# Editing a minibinder against carbon monoxide dehydrogenase subunit G

The target was carbon monoxide dehydrogenase subunit G from Sphingomonadaceae.

Target sequence: MTISIDATIDAPLERVWAMISDFKNLQRWHPLVERCETKGEGEGAVRTVYFADSWAAEKLERLDQEQHVLHYAIIDGSNPAATGLRGEISLMAADEGRTKLTWISGVDPARADAQALDDYLRIYYPDRIEHLREALRPSNG

Starting binder: MSEEEEQDEKRKKVVALLKELRKVLREAKRAPLEEFPDLKPIVEELIEKVGEELGKVSESSGFIFGSFFRQQMRRFQMIKRQYRRRARRRRQ

Folding the sequences together gives this model.
Amino acid sequence: MTISIDATIDAPLERVWAMISDFKNLQRWHPLVERCETKGEGEGAVRTVYFADSWAAEKLERLDQEQHVLHYAIIDGSNPAATGLRGEISLMAADEGRTKLTWISGVDPARADAQALDDYLRIYYPDRIEHLREALRPSNG
Amino acid sequence: MSEEEEQDEKRKKVVALLKELRKVLREAKRAPLEEFPDLKPIVEELIEKVGEELGKVSESSGFIFGSFFRQQMRRFQMIKRQYRRRARRRRQ
């Protein structure tokens, strides 16, 4: 089950890229992250992200600074339904100095909870994008 | 109606309510001081509805969406705290 979300971000490409590619500092655009612990740097790095009542470990599988492409996989966490999920975020320049963001993910349809997880990601990813917009807004501190 | 279809409908209802809750929470976060009191009961009603409908879905769906719902409730508490601080500053 493939999920593809497109969004236009009202910020220059390199500002958006600097925010999302800063693997160690997810809290910059995820306001509910309480703590983020990262082991390694660049491709192969693993960040463990803690929320109030949950956690997830995410591996950075690809980080292409030139093409502005980032791939990650969830490798462990308090929600076993999320383990094995992969995501890809890519950026392109858009009109008026804006950025087009594409977030691609998928759920294995053989999973018993596949439909629920697909529905969840379709509300979760837009929520993340909205927080990214908020983090990049100049007057909203 | 099959059990699968019933679960599908219940899940879709939770998703729709969560989408609306997110929308109203965003509105509440951005609200001027004088508008927040009108938005607060709307958010509270949506939270109650989501909780009710989550009780009707399968255990698996409840686990998946429950974490997200609790995050939204925590966001609401943060917004309420910010409103109280703003209201107190105006009175001082």

All structures and outcomes here are computed predictions, untested by experiment.

## The hydrophobic patch and its borders

Step 1 made the binder edits R22Y+F65M. R22, on helix 1, formed a salt bridge with target D127, while F65, on helix 3, lay against target A116, D119, Y120 and I123. Predicted affinity fell sharply, and no reliable binding arrangement emerged. Losing either the charge pair or the broad ring could have been responsible.

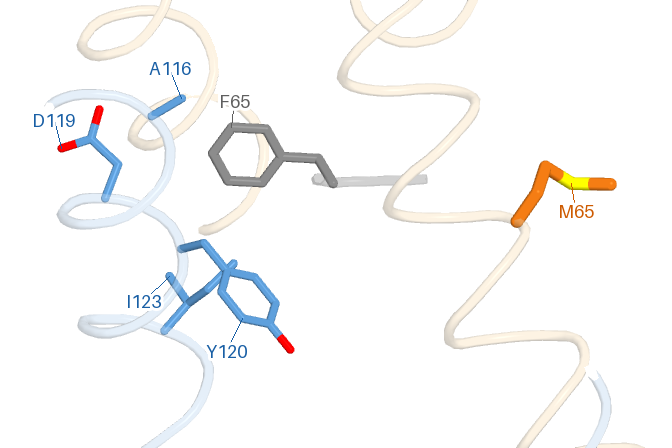
F65M beside target A116, D119, Y120 and I123, with the old side chain gray, the new one orange and target residues blue. In every panel, a dashed line is a polar contact in that particular model; the text goes by what most predictions agree on, which may be fewer bonds.

Step 2 tried L39A+R75Y. L39, on helix 2, had no lasting target contact; R75, on helix 3, paired with target D127 and hydrogen-bonded to target H131. A steep fall in predicted affinity followed, with the binder's placement uncertain. Tyrosine may have fitted poorly, or alanine may have loosened the fold.

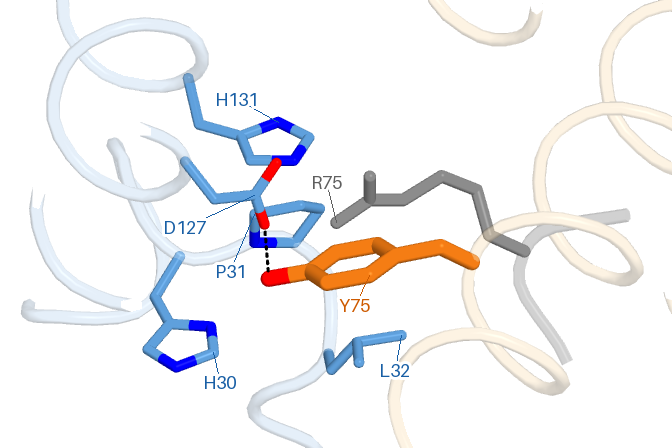
R75Y near target L32, D127 and H131.

Step 3, S61F+Q71Y, enlarged two helix 3 residues: S61 grazed target A116, and Q71 touched target L32. Predicted affinity fell a long way. F61 reached target D113 and A116, and Y71 hydrogen-bonded to target H131, but binder R11 lost its bridge to target D119 and binder F65 left target I123. The added bulk probably disturbed the existing fit.

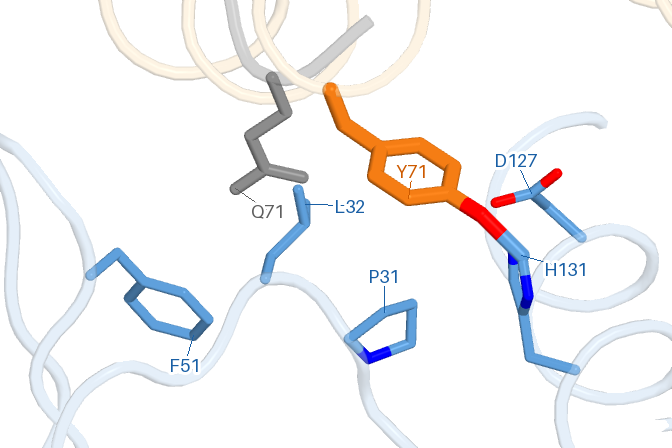
Q71Y near target P31, L32 and H131.

Step 4 was L18E+F65L, at two positions that both touched target I123. The fall in predicted affinity was large. E18, on helix 1, only brushed that residue, and L65 kept just target Y120, suggesting that a carboxylate and a smaller side chain covered this greasy patch poorly.

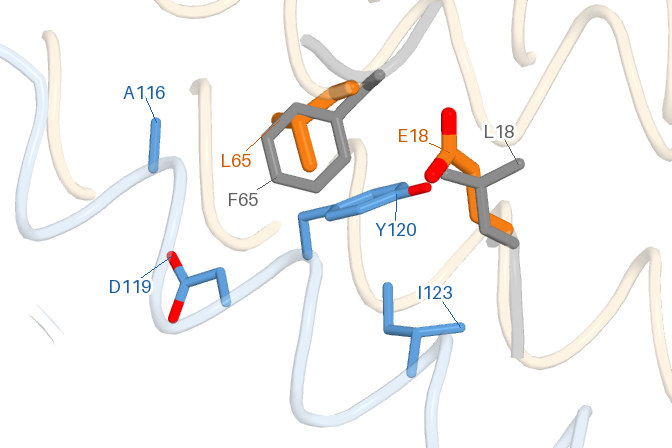
L18E+F65L with target A116, D119, Y120 and I123.

Step 5 introduced I64F+F68W on helix 3. I64 nestled among target A81, D113, A116 and Y120, and F68 among target Y120, I123, Y124 and D127. Predicted affinity fell sharply, leaving no dependable model of the complex. One or both sites may have lacked room for a larger residue.

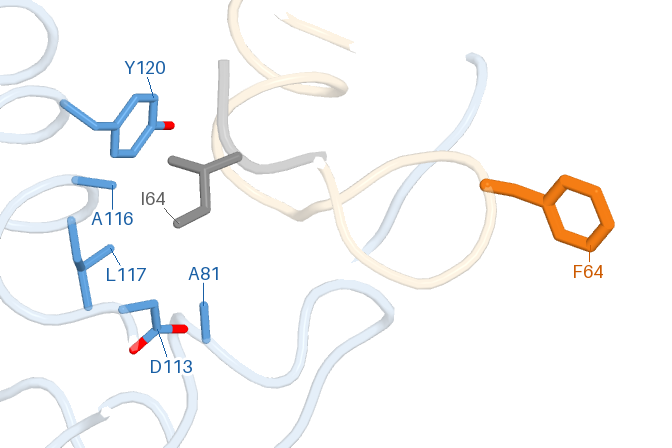
I64F among target A81, D113, A116 and Y120.

Step 6 applied Q71E+R75F, still to the starting binder, where Q71 met target L32 and R75 engaged target D127 and H131. Predicted affinity rose, and this became the current lead. E71 formed a salt bridge with target R128, despite lying near acidic target D127, and F75 rested on target H131. Binder R30 and R74 gained bridges to target E134 and D53 respectively, and binder M78 reached target P31. These gains plausibly outweighed the lost arginine contacts. The contrast with step 2 might reflect tyrosine's hydroxyl or the different accompanying edit.

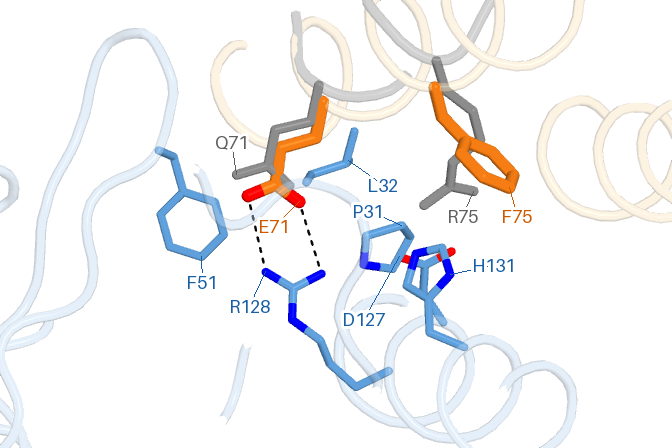
Q71E+R75F with target L32, D127, R128 and H131.

## Charged edges and neighbouring packing

Step 7 tested F65S+R74E. F65 covered the hydrophobic patch, while R74, further along helix 3, touched target A52 and bridged to target D53. Predicted affinity fell far below the current lead's. S65 made no lasting contact, and E74 merely skimmed target L32 and A52. Lost packing and the reversed charge were both likely costs.

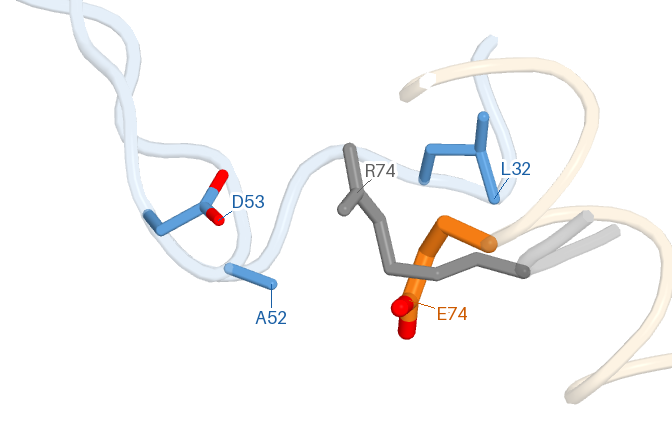
R74E near target L32, A52 and D53.

In step 8, R26F+E48K replaced a helix 1 arginine lying against target E130 and a helix 2 glutamate with no steady target partner. Predicted affinity fell heavily, and the binder could not be placed reliably. A nonpolar ring may have been a poor match for this acidic edge.

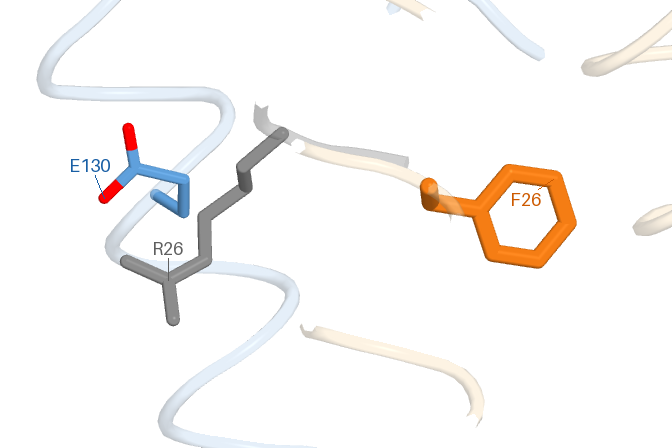
R26F beside target E130.

Step 9 combined K19L+I64L. K19, on helix 1, leaned on target I123, and I64 now touched target L117 and Y120. There was a large fall in predicted affinity, with no trustworthy contacts to explain it. Since leucine matches isoleucine in size, shape might matter at binder position 64, though the lysine edit could equally have been responsible.

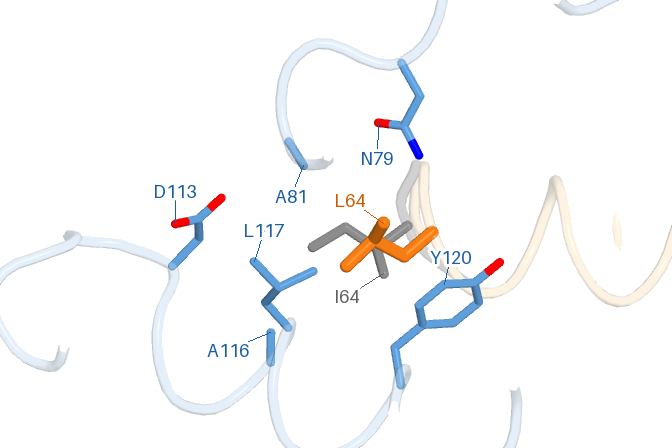
I64L among target A81, L117 and Y120.

Step 10 made R11K+R22E on helix 1, whose two arginines bridged to target D119 and D127 respectively. Predicted affinity fell steeply. Both bridges vanished: K11 hardly reached target Q115 and A116, and E22 sat against target D127. Lysine's shorter reach and repulsion between the acids probably contributed.

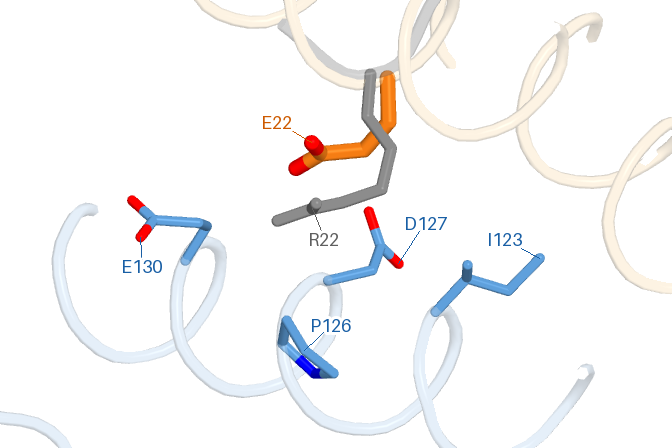
R22E near target P126, D127 and E130.

Step 11 was R26H+E27A; R26 lay against target E130, and neighbouring E27 had no persistent target contact. Predicted affinity rose, so both edits joined the current lead. H26 hydrogen-bonded to target D127 and E134 and fitted against target E130 and H131, although binder R22 lost its salt bridge. A compact polar ring seemed to suit these acids, offering hydrogen bonds that phenylalanine could not. Removing a negative charge at binder position 27 may also have helped.

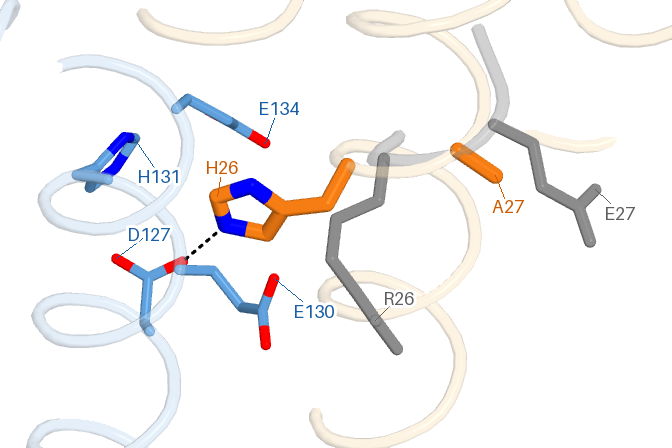
R26H+E27A with target D127, E130, H131 and E134.

## The scaffold and the middle of helix 3

Step 12 tried K29N+Q72F, where K29 grazed target E134 and Q72 grazed target D127. Predicted affinity held about level, and neither edit was kept. F72 settled against target I123 and D127, but binder R30 lost its bridge to target E134, perhaps cancelling the gain.

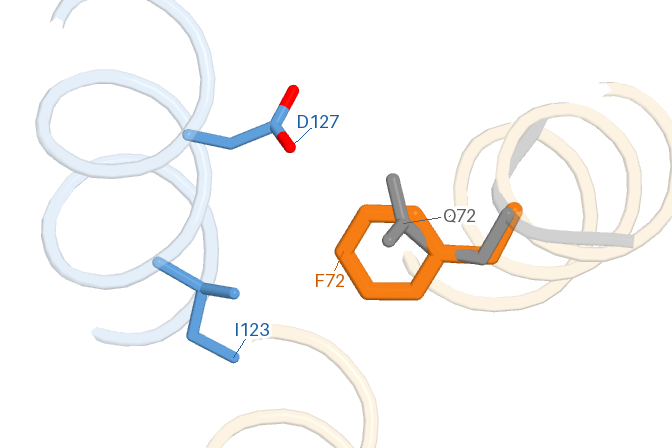
Q72F beside target I123 and D127.

Step 13, P32S+V50T, changed a loop proline and a helix 2 valine, neither in regular contact with the target. Predicted affinity fell sharply, and the complex became uncertain. Interface contacts did not explain this; a looser loop or a more polar helix 2 may have unsettled the fold.

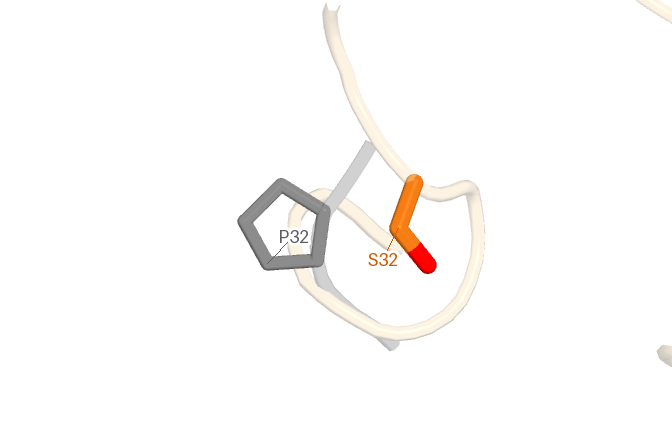
P32S, with no target residue close enough to draw.

Step 14 introduced F68L+Q72E. F68 spanned target Y120, I123, Y124 and D127, the last of which Q72 also brushed. Predicted affinity fell. L68 retained only target Y120 and I123, and E72 sat near the negative charge of target D127, suggesting both thinner packing and repulsion.

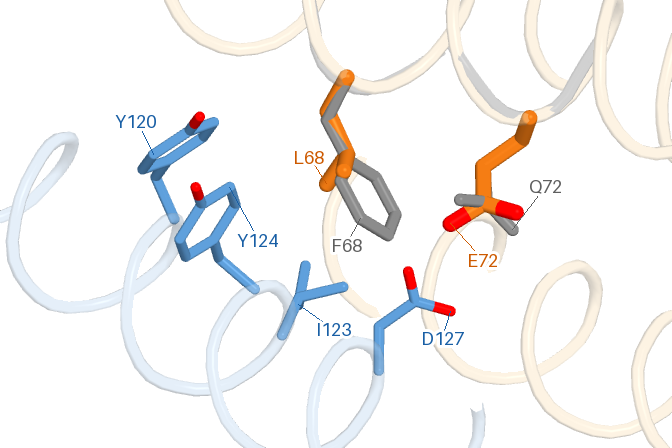
F68L+Q72E with target Y120, I123, Y124 and D127.

In step 15, K40A+S67P altered residues on helices 2 and 3 that lacked stable target contacts. Predicted affinity was essentially unchanged, and the current lead stayed. P67 lightly touched target S54, and binder R70 added packing against target D53. Proline often disrupts helices but appeared tolerated here.

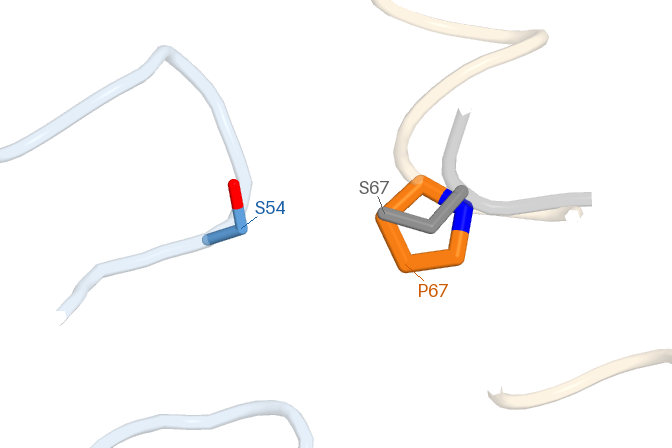
S67P near target S54.

## The flanks of helices 1 and 3

Step 16 tested R11L+E71L. R11 bridged to target D119, while E71 touched target L32 and lay near target D127. The result was a fall in predicted affinity. L11 kept only target A116, and L71 met target L32 and F51. The lost salt bridge may have cost more than the added packing and relieved repulsion returned.

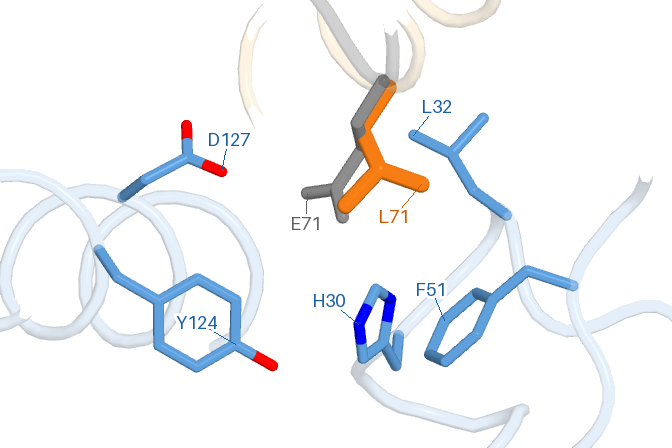
E71L near target L32, F51 and D127.

Step 17 made K29F+R74V. K29 scarcely reached target E134, whereas R74 engaged target A52 and D53. Predicted affinity fell greatly, with no clear binding arrangement. Valine cannot form a salt bridge, so, as in step 7, losing that pairing was a plausible cause.

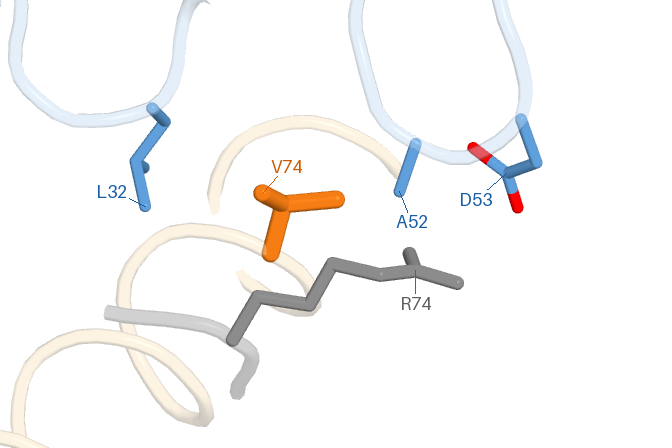
R74V beside target L32, A52 and D53.

Step 18 combined R22H+M78Y. R22 still lay along target P126 and D127, and M78, on helix 3, touched target P31. Predicted affinity fell sharply, and the binder's position was unresolved. Rigid rings may have been unable to follow surfaces that the flexible side chains had fitted.

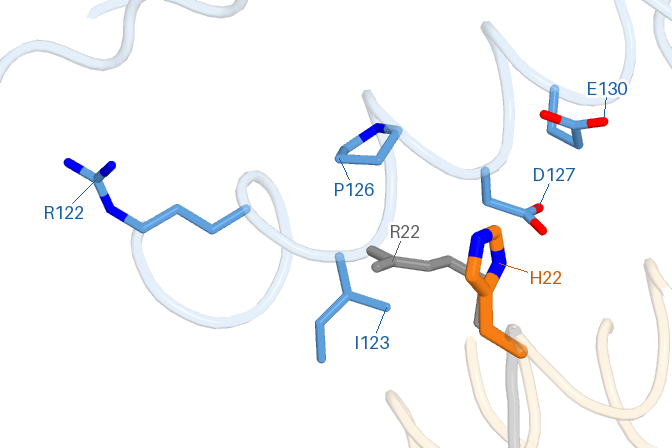
R22H near target I123, P126 and D127.

## The whole interface

The best design came from step 11 and carried R26H+E27A+Q71E+R75F. Its predicted affinity was far above the starting binder's, and its interface was modelled with confidence.

Final binder: MSEEEEQDEKRKKVVALLKELRKVLHAAKRAPLEEFPDLKPIVEELIEKVGEELGKVSESSGFIFGSFFREQMRFFQMIKRQYRRRARRRRQ

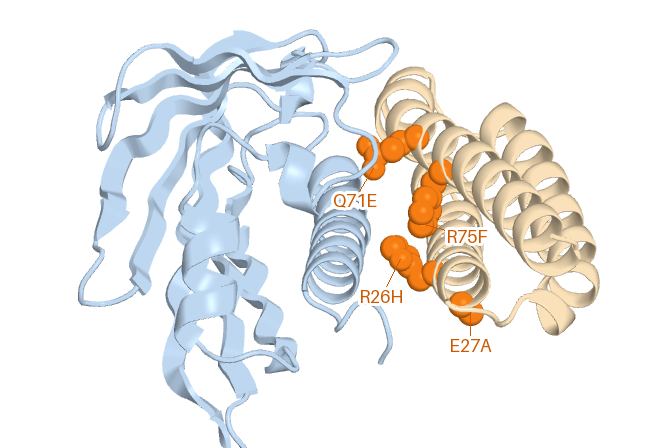
The final complex, with the target pale blue, the binder pale orange and the side chains changed from the start as orange spheres.

Because edits came in pairs, preferences at single positions remain inferences. The predictions favored hydrophobic cover for the patch around target Y120 and I123, supplied by binder V15, L18, I64, F65 and F68, with isoleucine at 64 and phenylalanine at 65 and 68. Binder F75 and M78 covered a second patch at target P31, L32 and H131.

Around these patches, the predictions favored arginine at binder positions 11 and 74, paired with target D119 and D53, and at 22, along target P126 and D127. Near target E130 and E134, they favored a hydrogen-bonding histidine at binder position 26, alongside binder R30.

They argued against resizing the central hydrophobic residues, adding bulky rings at binder 61 and 71 together, and assuming that residues outside the interface are free to change. New acids facing hydrophobic or acidic target residues were also disfavored, except for binder E71, whose bridge to target R128 did not persist in the final model.